The target is a response regulator from Lysobacter, or possibly one domain of it. Its binding site spans a β-strand, the neighbouring helices and a short loop.

Target sequence: MRLLIVEDELPLAEVMAAGLEASGYHVWHTDNVSHAIALADEHRFDCAVLDVELGQQSGCEVADHLVAIKLPFFFATGAGDGAIPARLAAYSVLAKPFTLAKLVSFIERIATPQ

The binder is a 122-residue nanobody, starting from: QVQLVESGGGLVQAGGSLRLSCAASGLTVSYASLGWFRQAPGKEREFVAAISQFGSTKYADSVKGRFTISRDNSKNTQYLQMNSLKPEDTAVYYCAATEGYSRGREEDYDYWGQGTQVTVSS

Here is the predicted structure of the unmutated complex.
Amino acid sequence: MRLLIVEDELPLAEVMAAGLEASGYHVWHTDNVSHAIALADEHRFDCAVLDVELGQQSGCEVADHLVAIKLPFFFATGAGDGAIPARLAAYSVLAKPFTLAKLVSFIERIATPQ
Amino acid sequence: QVQLVESGGGLVQAGGSLRLSCAASGLTVSYASLGWFRQAPGKEREFVAAISQFGSTKYADSVKGRFTISRDNSKNTQYLQMNSLKPEDTAVYYCAATEGYSRGREEDYDYWGQGTQVTVSS
């Protein structure tokens, strides 16, 4: 299963990537909107995990693109993150902090295999 | 189009040192997982060293403490410093890269250099 992780906090991104790789996933990571969109267009992913806050950018911009290309995703958000707009309110949210087990359970429920 | 170009191979006496370089184009090293593999005559290609895009490293047991992988993001280049070389280190060395996350599984790497010969004489 091929996963896209969009996360600007690099220590967290490394823990997610290493833990998911050890669980048998193939992981791509980026920290910004334009690279996330380029990766999603260039590679085939089964699921994406989007941070709502990407420094001065919003993961909701990535989400808008993923909706258009029908790539399954969910948000990972913490206290103090900006609100998810109404147009995206129906998509699943994993609250930070989370365990690897909880992250995997969200991926398995939301991902479209193949 | 991604290209990886190795340099720095050659003939060295046992106990000596070499530094291999791998310059990348068409791929940004700071977003990539990088690695070195080697193939001795008549043997399967084997893992030597890896560095992830986060900077964490992994080494084959046979090279730990002697080899160091590193990168210079400003030069878009990765390096393998090889110290205390032994005749059994003689091989063609390949640099490898992927835009995905990897810690040295050969099948994870999408891009490969042409290889550079390292020969360690006794």

Residues are numbered sequentially along each chain, not by an antibody scheme. All structures and binding effects here come from computation, and none has been measured.

At the start, the nanobody's Y101 in CDR3 pairs its backbone with target strand residue V27 and lays its ring against helix residues A17, A18 and E21. In CDR2, F54 covers target A13, E14, A17 and H29, while S56 hydrogen-bonds to E14. In CDR1, Y31 hydrogen-bonds to target N32 and rests on H35. Two CDR3 acids, E99 and D108, lie near the target's E42 and E21, respectively. Each mutant is made from, and compared with, the best design so far.

Y101→H with D108→E is predicted to weaken binding. Histidine offers the target helix a smaller, more polar ring, and glutamate keeps a negative charge near target E21. Either could matter, but the mutant cannot be placed reliably on the target.

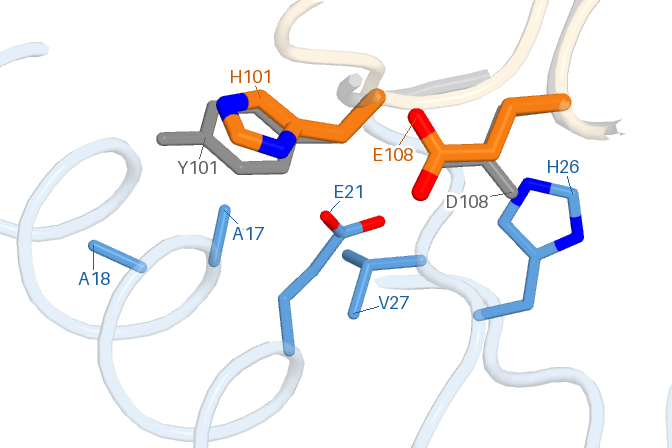
Y101→H and D108→E near target A17, A18, E21 and V27, with old side chains gray, new ones orange and target residues blue. Here and below, any dashes link polar atoms that lie close in one sampled model; a bond that most other predictions lack is treated as absent in the text.

G100→F with Y101→K gives a large predicted loss. No dependable pose emerges. Lysine gives up the aromatic ring against the target helix, and phenylalanine adds bulk where glycine only grazes target V27 and W28; their effects cannot be separated.

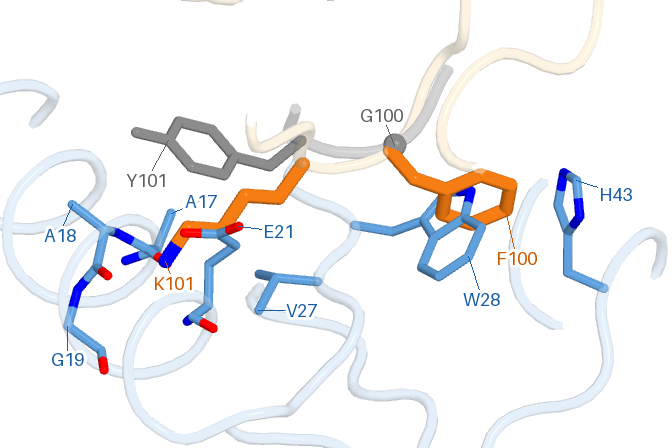
G100→F and Y101→K, laid onto the earlier design's pose, near target A17, E21, V27 and W28.

S52→N with F54→Y, both in CDR2, is expected to weaken binding. S52 lies just within reach of target E14, and F54 sits between the target's helix and strand. Larger polar groups may fit poorly here, though the new contacts are uncertain.

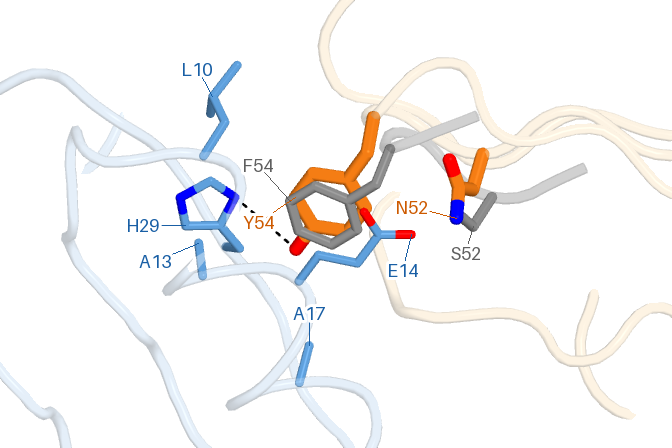
S52→N and F54→Y beside target A13, E14, A17 and H29.

S30→R with F54→L brings a predicted gain and is carried forward. L54 keeps target A13, E14 and H29 but releases A17, while R30 in CDR1 only brushes target D31. Binder Q53 now lies against target H29 and hydrogen-bonds to its backbone, Y101 gains a hydrogen bond to target E14, and Y31 loses its bond to target N32. The smaller leucine may let neighbouring residues settle closer, but neither replacement is tested alone.

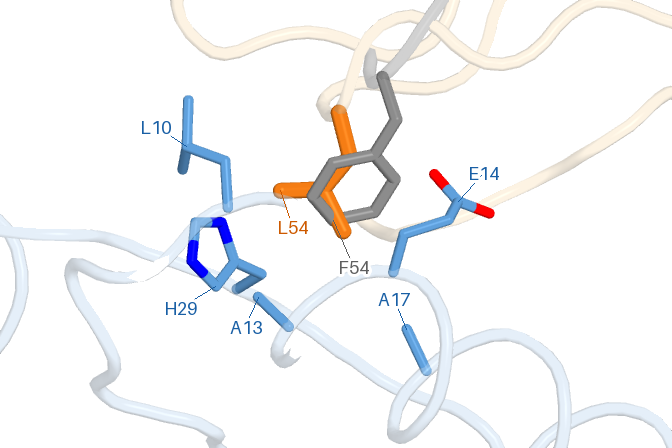
F54→L among target A13, E14, A17 and H29.

G55→L with Y101→V is predicted to weaken binding greatly. G55 has no stable partner, whereas Y101 reaches along the target helix from E14 to E21. A short, branched valine probably cannot cover that surface, although there is no trustworthy pose to check and leucine may contribute.

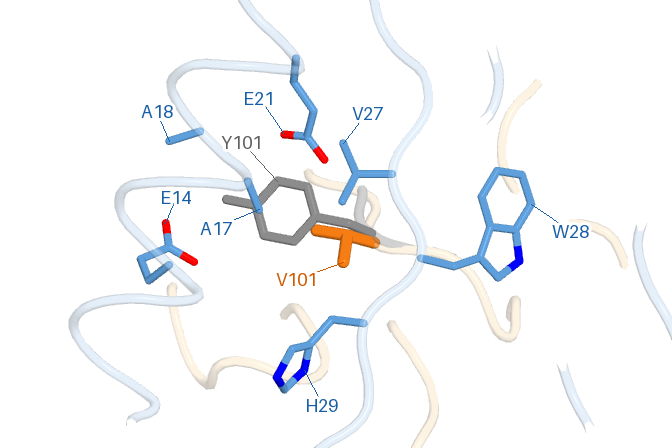
Y101→V facing target E14, A17, A18, E21 and V27.

L54→M is predicted to strengthen binding and is kept. Methionine retains target A13, E14 and H29 and also reaches L10, suggesting that a long, flexible nonpolar chain suits this patch. Elsewhere, binder Y31 regains its bond to target N32, and Q53 eases away from target H29.

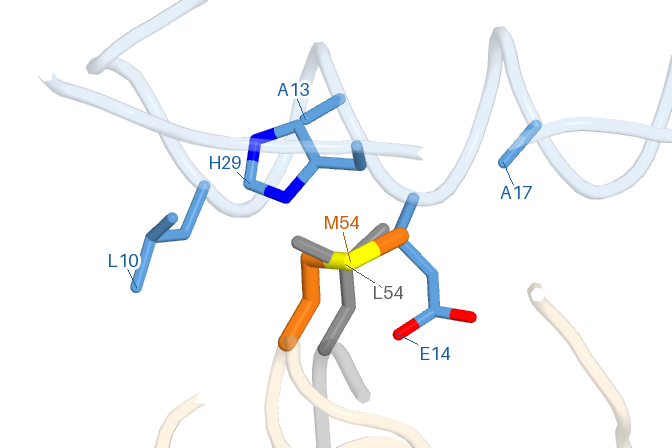
L54→M with target L10, A13, E14 and H29.

E99→Y produces a large predicted loss. Removing an acid near target E42 should relieve repulsion, yet the mutant has no well-defined placement, so contacts cannot explain the result.

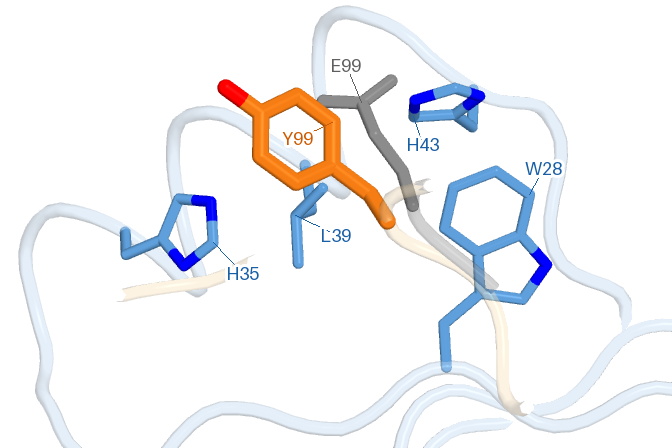
E99→Y near target W28, H35, L39 and H43.

For R30→I with Y101→W, the prediction is weaker binding. In the best design so far, R30 forms a salt bridge with target D31, which isoleucine cannot make. Tryptophan preserves the tyrosine's contacts, including the hydrogen bond to target E14. The missing bridge is therefore a plausible cause, though the larger ring may also carry a cost.

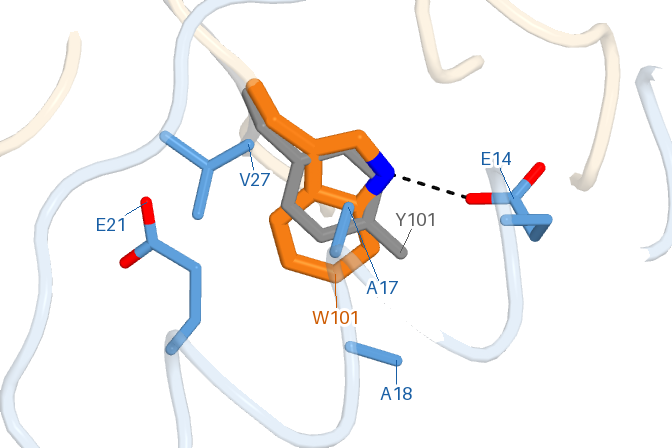
Y101→W against target E14, A17, A18, E21 and V27.

Y101→F leads to a predicted loss. The ring contacts and backbone pairing with target V27 survive, but the hydrogen bond to target E14 disappears with the hydroxyl, suggesting that this bond matters. Binder Y31 also loses its bond to target N32, and a new salt bridge from binder R105 to target E21 does not make up the difference.

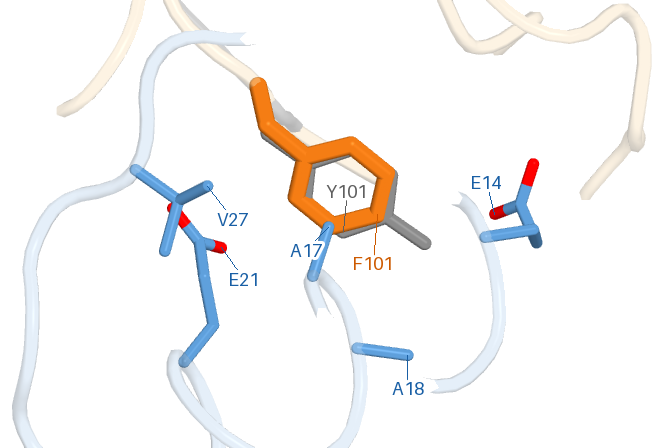
Y101→F alongside target E14, A17, A18, E21 and V27.

Y31→L with Q53→Y is predicted to weaken binding sharply. Leucine cannot make the side-chain hydrogen bond to target N32, and tyrosine adds a ring where Q53 lightly meets target H29. With the pose unresolved, the cause stays open.

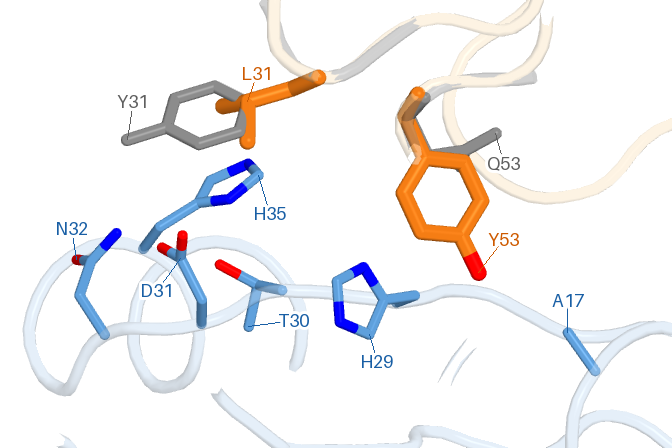
Y31→L and Q53→Y, laid onto the earlier design's pose, near target H29, N32 and H35.

Y31→R with G55→L results in a large predicted loss. R31 still rests on target H35 but lacks the bond to N32, L55 finds no lasting partner, and binder M54 loses target L10. CDR3 gains hydrogen bonds to target E21, Y25 and H26, which may reflect a shifted, poorer overall fit.

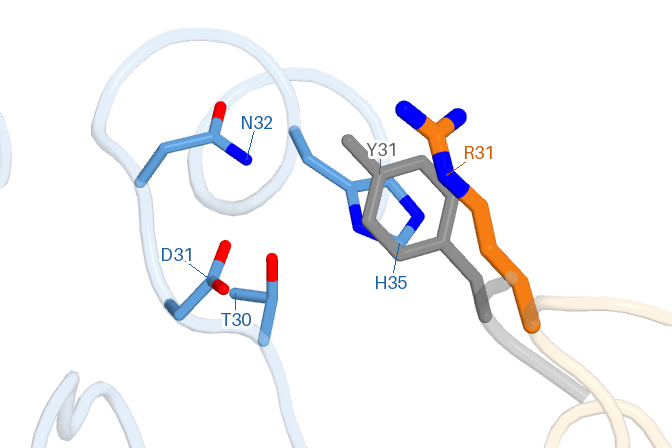
Y31→R beside target T30, D31, N32 and H35.

Q53→Y alone is expected to weaken binding greatly. Its placement is too uncertain to show why, but the replacement is damaging even with binder Y31 intact.

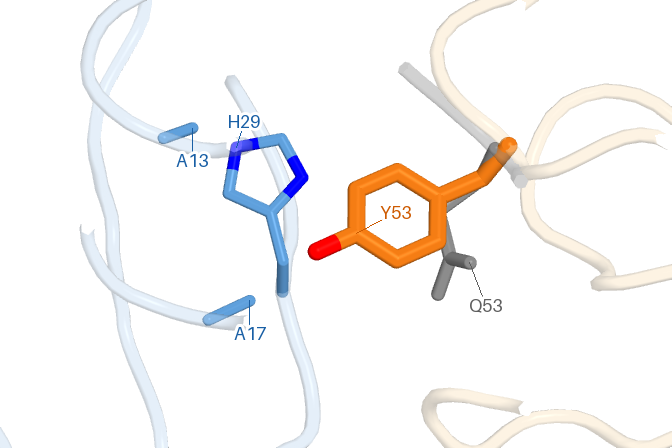
Q53→Y near target A13, A17 and H29.

E99→Y with G100→R yields a predicted gain, and both are retained. Y99 lies against target H35 and L39. R100 stretches over target H26 and W28 and forms a salt bridge with E21, which no longer sits against binder Y101 or near D108. Since E99→Y alone is a large predicted loss, arginine makes the difference here, perhaps by anchoring CDR3 so that the new ring can settle.

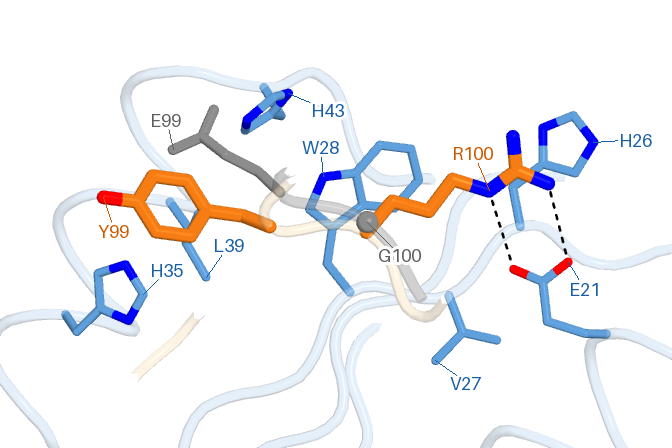
E99→Y and G100→R with target E21, H26, W28, H35 and L39.

Q53→Y, repeated on this new background, gives a large predicted loss. The tyrosine contacts target E14 and H29 and hydrogen-bonds to the backbone of A13. However, binder M54 leaves target A13 and H29 for P11, and Y101 loses its bond to target E14. The ring appears to win its contacts by displacing more useful ones.

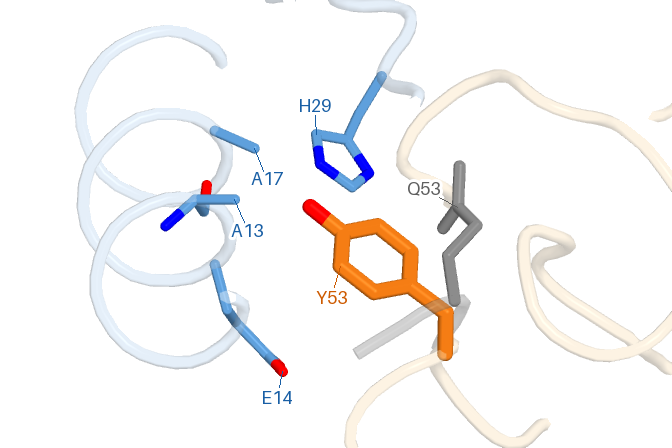
Q53→Y among target A13, E14, A17 and H29.

Y31→L with D108→Y is predicted to strengthen binding and is carried forward. L31 keeps target H35 while letting go of N32. Y108 hydrogen-bonds to target E21, where the aspartate had no consistent contact, and binder Y99 gains a backbone pairing with target H29. A neutral donor plausibly suits E21 better than an acid does, although the gain belongs to the pair.

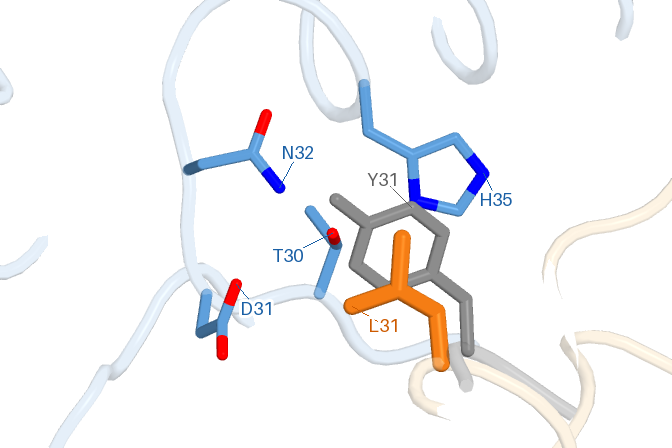
Y31→L next to target T30, D31, N32 and H35.

R30→S with Q53→A causes a large predicted loss. Neither short side chain holds on to the target: the salt bridge to D31 goes, as does the glutamine's light contact with L10 and H29. Binder Y99 also loses its backbone bond to target H29, so the effect may spread beyond the replaced positions.

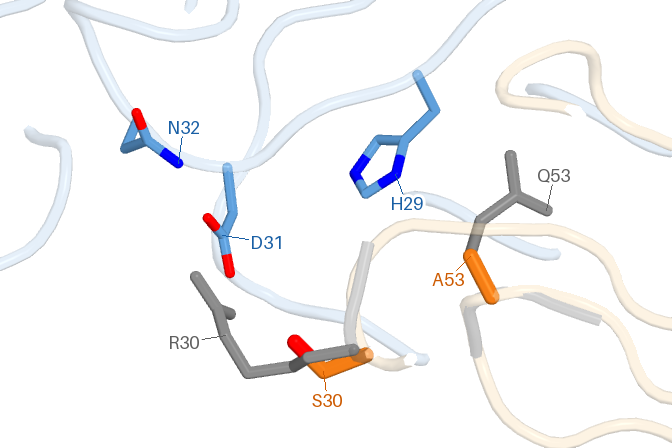
R30→S and Q53→A near target H29, D31 and N32.

The best design overall carries S30→R, Y31→L, F54→M, E99→Y, G100→R and D108→Y. Its interface is modelled with confidence, and it is predicted to bind far more strongly than the start.

Final sequence: QVQLVESGGGLVQAGGSLRLSCAASGLTVRLASLGWFRQAPGKEREFVAAISQMGSTKYADSVKGRFTISRDNSKNTQYLQMNSLKPEDTAVYYCAATYRYSRGREEYYDYWGQGTQVTVSS

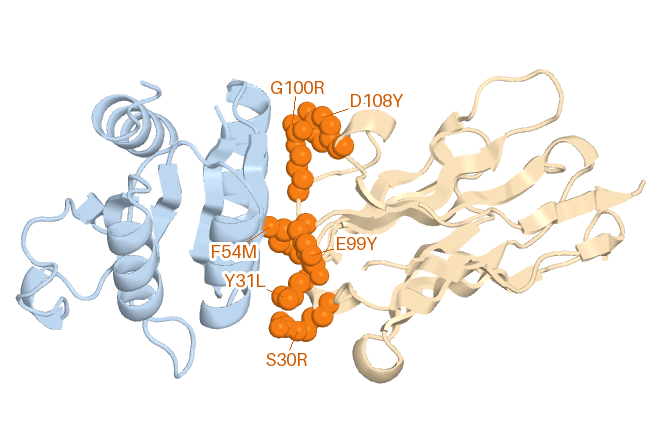
The final complex, with the target pale blue, the binder pale orange and side chains that differ from the start as orange spheres.

The predictions favor a binder whose CDR3 backbone pairs with the target strand at V27 and H29, and whose side chains complement the surrounding acids. Tyrosine at 101 covers target A17 and A18 and hydrogen-bonds to E14, as do binder S52 and S56. Arginine at 100 and tyrosine at 108 engage target E21, and arginine at 30 meets target D31. For packing, they favor flexible methionine at 54 against target L10 and A13, and tyrosine at 99 against target H35 and L39, provided R100 accompanies it. Leucine at 31 serves on target H35, at least alongside Y108. They disfavor replacing Y101, even with another aromatic, putting tyrosine at 53, and shortening 30 and 53 together. Leucine at 55 appears only in predicted losses, though it is never tested alone.